# Side-chain replacements in a minibinder against bacterial ribonuclease P protein

The target was the protein component of bacterial ribonuclease P.

Target sequence: MLAKKFRLTGGKDFKNVEVNGKTFQSANFGIAYLDKKDVGPPRFAFVVSTKISKEAVDRNTIKRHISETVRLMVNEVKEGYDVVFLAKPSIMRCPADEIAREVRIAVRASGITK

Starting binder sequence: MTLKEMYEKLREYFNAGDVEGTLEIGFKAADTVFEMLDEAEDDDVLDKFDDALNLAFEALLILMRAESEEDLKEVAEVLKKGGEAAVEAEEAAQ

A model of the two together, with the target as the first chain:
């Protein structure tokens, strides 16, 4: 599980990313991200809608695949960023290894890596 | 205050049409769920708190983008589901 210091907390901060951040769209999810212009660690939130699956286990599995990939590459992500992953319905048909590959590619392509 | 009480208050603000109050209390409830998630050690309990957090974020995201009565009905449904998930998660942690 992603360490607490890398988890996006605070409703104000989550709202700020959604309102003022930039977006990068990938096939199976979107990434919203905001440079807070500070030296704190990057922070991440992961959202999987009930429209994607009514089953909590499905939603938790998807979030875990994304968050574990982020955990393994977190040192590549720039300081000061707040980042929100928003899954798309297509992710239900995506194997775990493809989700992981897509996360790595998207995080790098969005411009938030060192 | 318990997560059940927080979600009851959240629904009160939403039903009263207080969008800013709903968002403010909702994100505080999500923070509370997040703190409990971080302290949980059982995988089943972790999954329950994680789902409660997801539902809170989903409801609040829809509310921030709401443009129609259909969107508001969806917020109400997700908030109800979130409250149920939060209660279940809290009970599992006992």
């Amino acid at each position: 599980m992603l360490a607490k210091k890398f988890r996006l907390t605070g409703g104000k901060d989550f709202k700020n990313v959604e309102v003022n951040g930039k977006t990068f769209q990938s096939a199976n999810f979107g990434i919203a991200y905001l440079d807070k212009k500070d030296v704190g660690p990057p922070r991440f939130a992961f959202v999987v809608s009930t429209k994607i699956s009514k089953e909590a286990v499905d939603r938790n599995t998807i979030k875990r695949h994304i968050s574990e990939t982020v955990r393994l590459m977190v040192n590549e992500v720039k300081e000061g960023y707040d980042v929100v992953f928003l899954a798309k319905p297509s992710i239900m048909r995506c194997p775990a290894d493809e989700i992981a590959r897509e996360v790595r590619i998207a995080v790098r392509a969005s411009g938030i890596t060192k | 205050m318990t997560l059940k009480e927080m979600y009851e208050k959240l629904r009160e603000y939403f039903n009263a049409g207080d969008v800013e109050g709903t968002l403010e209390i909702g994100f505080k409830a999500a923070d509370t769920v997040f703190e409990m998630l971080d302290e949980a050690e059982d995988d089943d309990v972790l999954d329950k708190f994680d789902d409660a957090l997801n539902l809170a974020f989903e409801a609040l995201l829809i509310l921030m983008r709401a443009e129609s009565e259909e969107d508001l009905k969806e917020v109400a449904e997700v908030l109800k589901k979130g409250g149920e998930a939060a209660v279940e998660a809290e009970e599992a942690a006992q």

All structures and binding effects described here were computational predictions rather than measurements.

## 1. L46V, D50E and E74G

Against the starting binder, the variant combining L46V, D50E and E74G won on predicted affinity and became the reference, the best design so far. In binder helix 3, Leu46 had rested on the target's Met1, which the smaller valine only grazed. Glu50 kept the backbone hydrogen bond that Asp50 had made to target Lys63, and its longer side chain added a salt bridge to target Arg64. In helix 4, Gly74 gave up a salt bridge to target Lys51. This design alone could not apportion the credit.

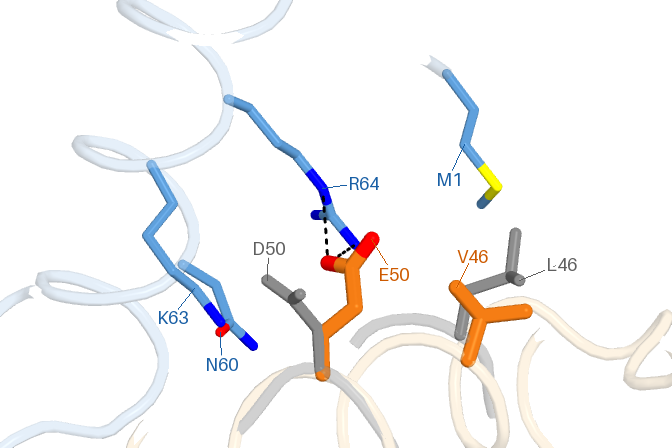
D50E and L46V are shown near target Met1, Asn60, Lys63 and Arg64, with old side chains gray, new ones orange and target residues blue. Each close-up shows one of several predicted models, with close polar atoms joined by dashes; the description keeps to bonds found in a majority of the models.

## 2. M64K

Taken alone, M64K was predicted to bind less tightly than the reference and was dropped. Met64, in helix 3, had lain against target Phe14, Lys15 and Glu18. Lysine engaged only Glu18, with a salt bridge and a hydrogen bond to its backbone, while the binder's Arg65 lost its own bridge to that residue. The new charge pair apparently displaced an existing one and sacrificed nonpolar packing as well.

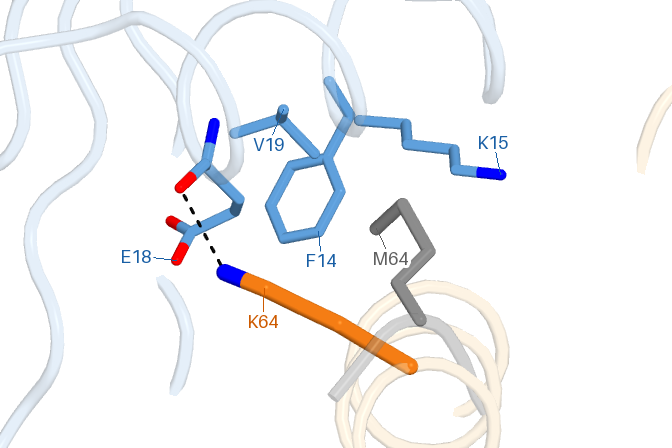
M64K is shown with target Phe14, Lys15, Glu18 and Val19.

## 3. E58N

The computed effect of E58N on binding was strongly detrimental, and the reference stood. Glu58, in helix 3, had packed against and hydrogen-bonded to Ser49 and Thr50 in a target loop, including the Thr50 backbone. The shorter, neutral asparagine may have been unable to reproduce this network, but the variant could not be placed reliably on the target, so its contacts were unknown.

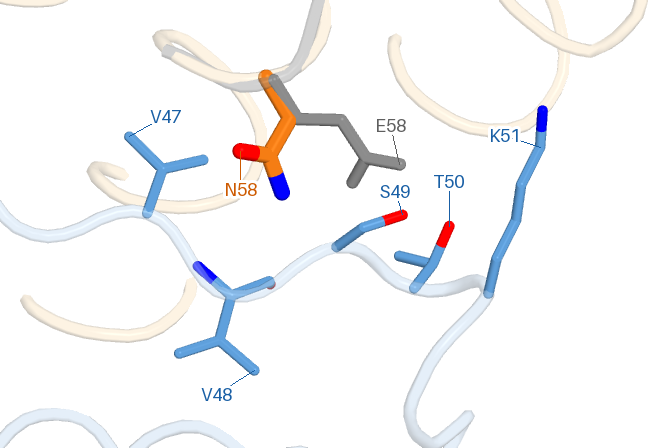
E58N is shown with target Val47 to Lys51, with the variant laid onto the earlier design's pose.

## 4. F27R

F27R was of interest because it severely impaired predicted binding, and it was not kept. Phe27, in helix 2, had covered target Gly11, whereas arginine lay against Gly10. The binder's Asp31 also lost a hydrogen bond to the Gly10 backbone. Glycine leaves the main chain exposed for close packing, and a long cation probably made a poor cover for it, especially near target Lys12 and Lys15.

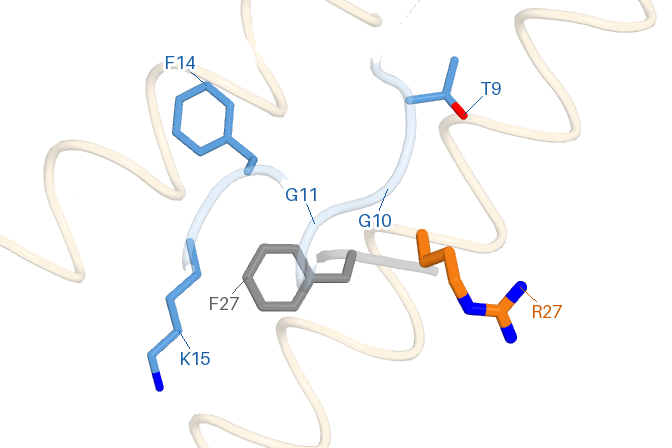
F27R is shown with target Thr9, Gly10, Gly11, Phe14 and Lys15.

## 5. N54H

N54H amounted to a large setback in predicted affinity and was discarded. Asn54, in helix 3, had hydrogen-bonded to the backbone of target Val48 and packed against Val48 and Lys63. Histidine still touched Lys63 but bonded to the backbone of target Phe46 instead. Binder residues Asp31, Asp47 and Glu50 lost hydrogen bonds to target Gly10, Asn60 and Lys63, respectively, suggesting that the bulkier ring disturbed the fit well beyond its own site.

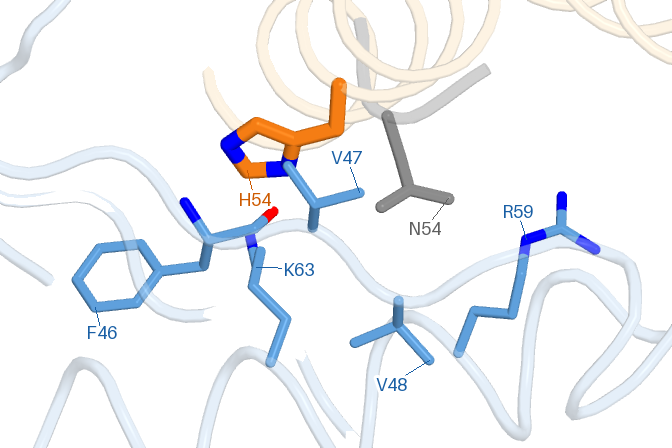
N54H is shown with target Phe46, Val47, Val48, Arg59 and Lys63.

## 6. F34M, E50D and E58A

Compared with the reference, the variant carrying F34M, E50D and E58A lost on predicted affinity and was set aside. In helix 2, Met34 retained the packing of Phe34 on target Arg7 and Thr9, but not on Leu8. Asp50 formed its salt bridge with target Lys63 rather than Arg64. Ala58 touched target Ser49 but lacked all the hydrogen bonds of the glutamate. That loss was a plausible cause, although no replacement was isolated here, and the combination did less harm than E58N alone.

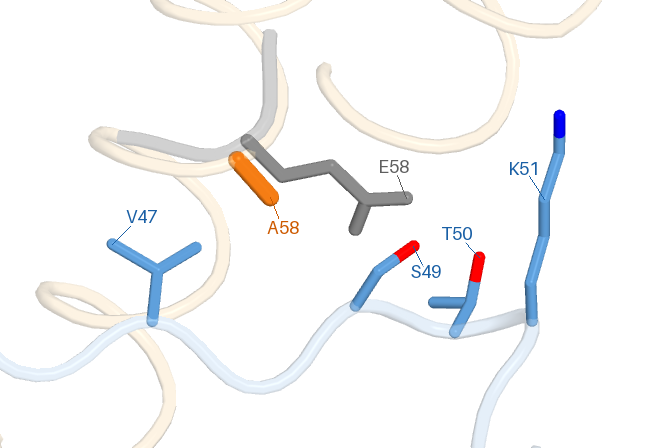
E58A is shown with target Val47, Ser49, Thr50 and Lys51.

## 7. D38W

On its own, D38W was expected to bind far less tightly than the reference and was rejected. Asp38, in helix 2, had formed salt bridges with target Lys4 and Arg7. Tryptophan replaced a small anion with a large neutral ring, presumably forfeiting both charge pairs. The model of this complex was too uncertain to reveal any new contacts.

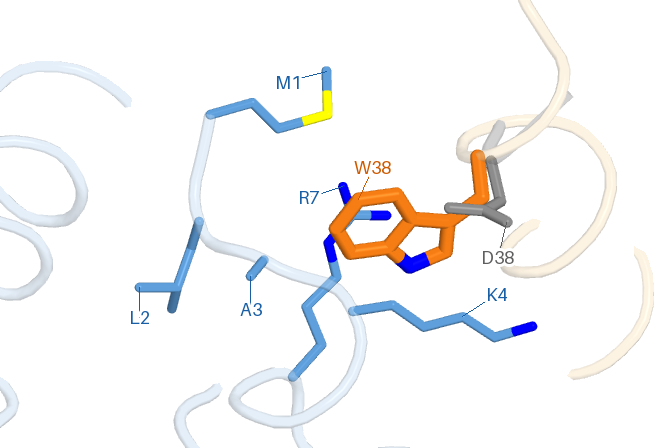
D38W is shown with target Met1, Leu2, Ala3, Lys4 and Arg7, with the variant laid onto the earlier design's pose.

## 8. E58I

The modelled effect of E58I was also highly unfavorable, leaving the reference unchanged. An isoleucine side chain could make none of the hydrogen bonds from Glu58 to target Ser49 and Thr50, and again no dependable binding arrangement emerged. With the asparagine and alanine variants, this suggested that the loop called for both the reach and the carboxylate of glutamate.

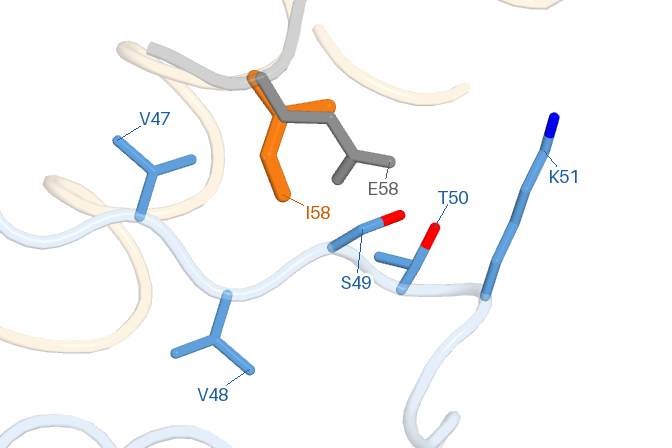
E58I is shown with target Val47 to Lys51.

## 9. F27I

F27I was of interest because it improved predicted binding, and the variant became the reference. Isoleucine preserved the helix 2 contact of Phe27 with target Gly11 and added one with Lys12, while the binder's Leu60 gained packing on target Phe14. A compact nonpolar side chain may have let the surfaces settle together more closely. The bond from binder Asp31 to target Gly10 disappeared here too, so its loss was unlikely to explain the F27R result by itself.

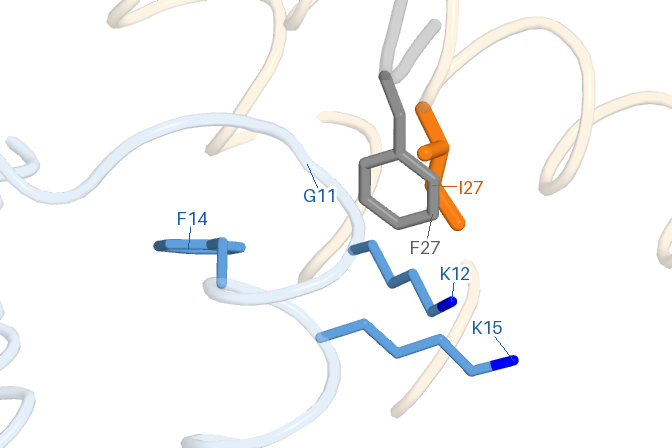
F27I is shown with target Gly11, Lys12, Phe14 and Lys15.

## 10. E50D

E50D amounted to a roughly neutral change in predicted affinity, and Glu50 was retained. Aspartate kept the backbone hydrogen bond from helix 3 to target Lys63 and moved the salt bridge from Arg64 to Lys63. With two adjacent cations on the target helix, either length of acid could apparently find a partner.

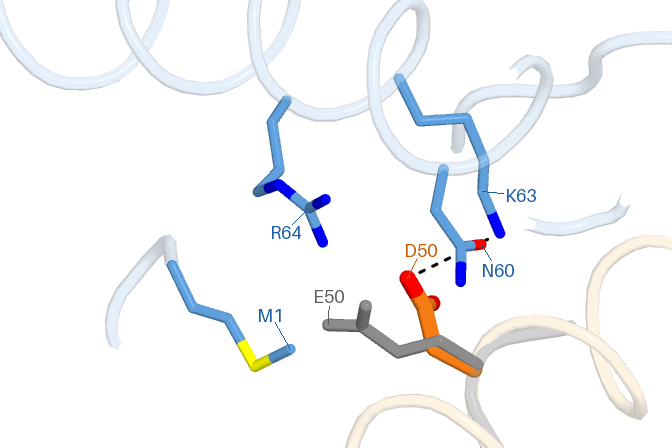
E50D is shown with target Met1, Asn60, Lys63 and Arg64.

## 11. F57R

Against the reference, F57R came out ahead on predicted affinity and was carried forward. Phe57, in helix 3, had packed on target Phe14, Ala45 and Val47. Arginine gave up Ala45, kept the other two and added a hydrogen bond to the backbone of target Leu8. Its aliphatic stem probably supplied enough nonpolar surface while its tip reached a polar partner unavailable to phenylalanine.

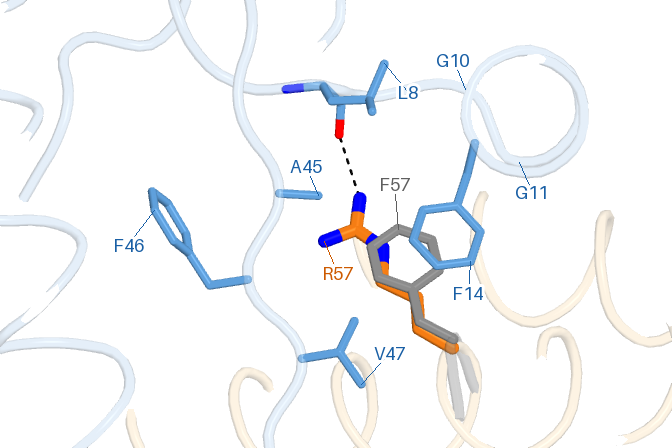
F57R is shown with target Leu8, Gly10, Gly11, Phe14, Ala45, Phe46 and Val47.

## 12. G74E

By itself, G74E was predicted to bind less tightly than the reference, so Gly74 stayed. Glycine had made no persistent contact from helix 4, and glutamate restored the original salt bridge to target Lys51. However, binder Leu23 lost contact with target Lys15, and binder Leu60 and Met64 with target Phe14. The peripheral bridge may have drawn the binder away from more valuable packing. This reversal suggested that E74G had contributed to the gain in the first design.

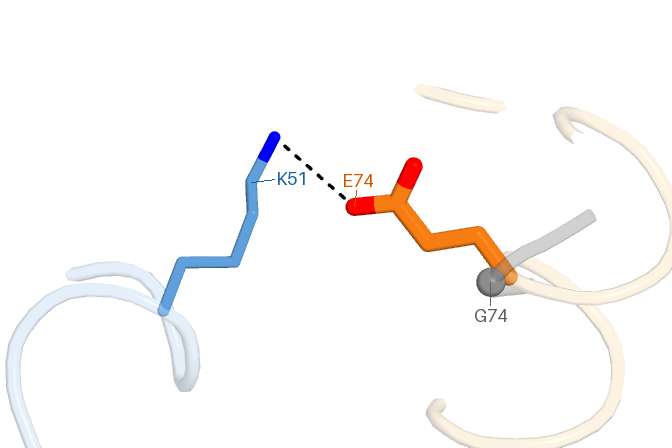
G74E is shown with target Lys51.

## 13. D31E, L60M and R65K

The joint effect of D31E, L60M and R65K on computed binding was strongly detrimental, and none was adopted. In this reference, Asp31 of helix 2 had hydrogen-bonded to the backbone of target Gly11, but glutamate merely brushed that region. In helix 3, Met60 touched target Phe14 as leucine had, whereas Lys65 lost the packing and salt bridge of Arg65 with target Glu18. Chemically conservative replacements thus removed two polar anchors, though their separate costs were unknown.

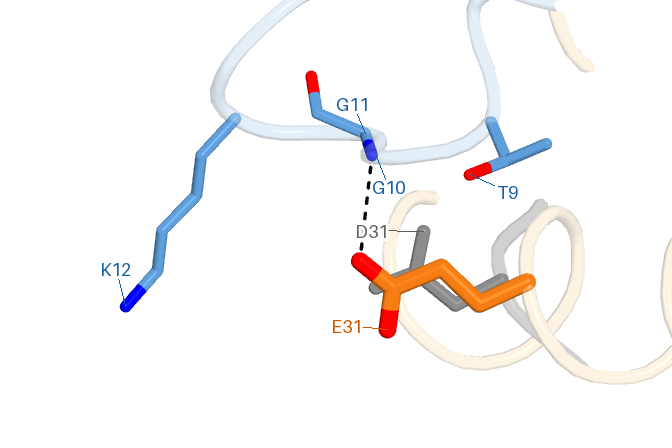
D31E is shown with target Thr9, Gly10, Gly11 and Lys12.

## 14. I27S, L55Y and M64T

The combination of I27S, L55Y and M64T was of interest because it greatly weakened predicted binding, and it was discarded. Ser27 touched target Gly10 in place of Gly11 and Lys12, and Thr64 kept target Glu18 but lost Phe14 and Lys15. In helix 3, where Leu55 had scarcely reached the target, tyrosine packed on its Thr50 and hydrogen-bonded to its Arg59. Shrinking two nonpolar side chains probably outweighed these additions, but the effect of Tyr55 itself remained unresolved.

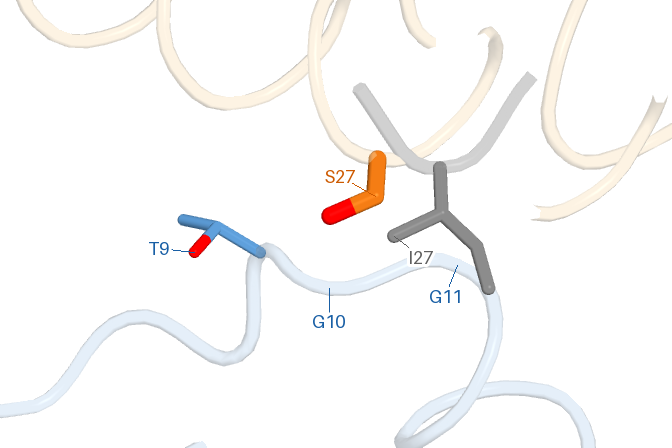
I27S is shown with target Thr9, Gly10 and Gly11, with the old binder laid onto the new pose.

## 15. E50D

E50D, now in the presence of Arg57, was an approximately neutral change in predicted affinity and was not adopted. The salt bridge again moved from target Arg64 to Lys63, and the backbone hydrogen bond persisted. The binder's Asn54 lost its packing on target Val48 at no evident cost.

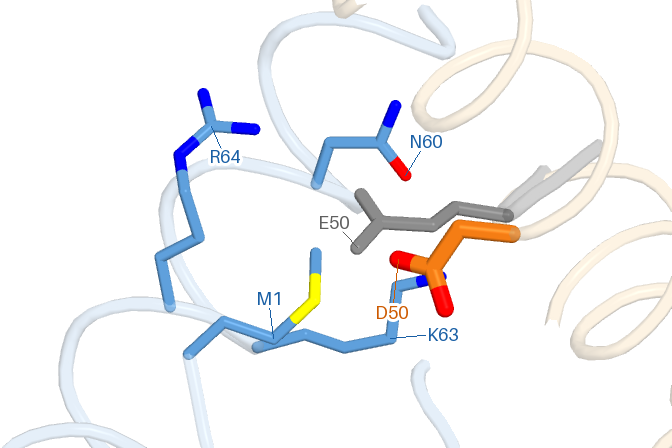
E50D is shown with target Met1, Asn60, Lys63 and Arg64.

## 16. A76G

Against the reference, A76G essentially tied on predicted affinity, and Ala76 was kept. Neither residue made a lasting target contact from this site in helix 4. Glycine generally favors helices less than alanine does, but no penalty was apparent.

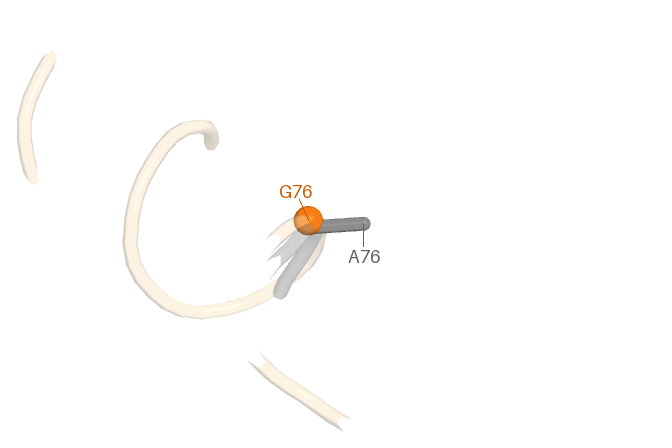
A76G is shown, with no target residue close enough to be drawn.

## The best design and the preferences of the target

The best design was the eleventh, which carried F27I, L46V, D50E, F57R and E74G. It had a confidently modelled interface and far better predicted binding than the starting binder.

Final binder sequence: MTLKEMYEKLREYFNAGDVEGTLEIGIKAADTVFEMLDEAEDDDVVDKFEDALNLAREALLILMRAESEEDLKGVAEVLKKGGEAAVEAEEAAQ

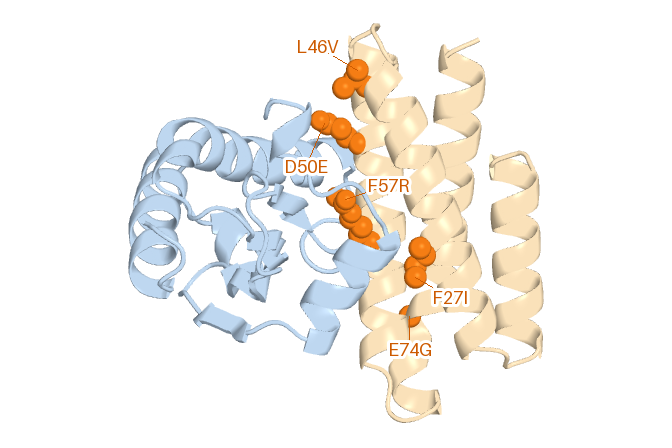
The whole final complex is shown with the target pale blue, the binder pale orange and the side chains that differ from the start as orange spheres.

The predictions favored an interface carried by binder helices 2 and 3. One part was largely nonpolar, with compact Ile27 over target Gly11 and Lys12, and Leu60, Leu61 and Met64 around target Phe14. Arg57 suited this region, apparently because it could both pack and bond to the target backbone. The other part was polar and appeared sensitive to geometry, with Asn54 at the backbone of target Val48 and Glu58 at target Ser49 and Thr50.

Binder acids met the target's cations: Asp38 paired with Lys4 and Arg7, Asp47 with Arg64, Asp51 with Arg59, and either acid at position 50 with Lys63 or Arg64. Binder Asp31, Phe34 and Arg65 also made contacts worth preserving, although they were replaced only in combinations.

The predictions disfavored bulky rings at binder positions 38 and 54, charged or small polar residues at 27 and 64, and every tested substitute for Glu58. They also disfavored new salt bridges, from binder Lys64 or Glu74, that came at the expense of packing on the target's Phe14 and Lys15.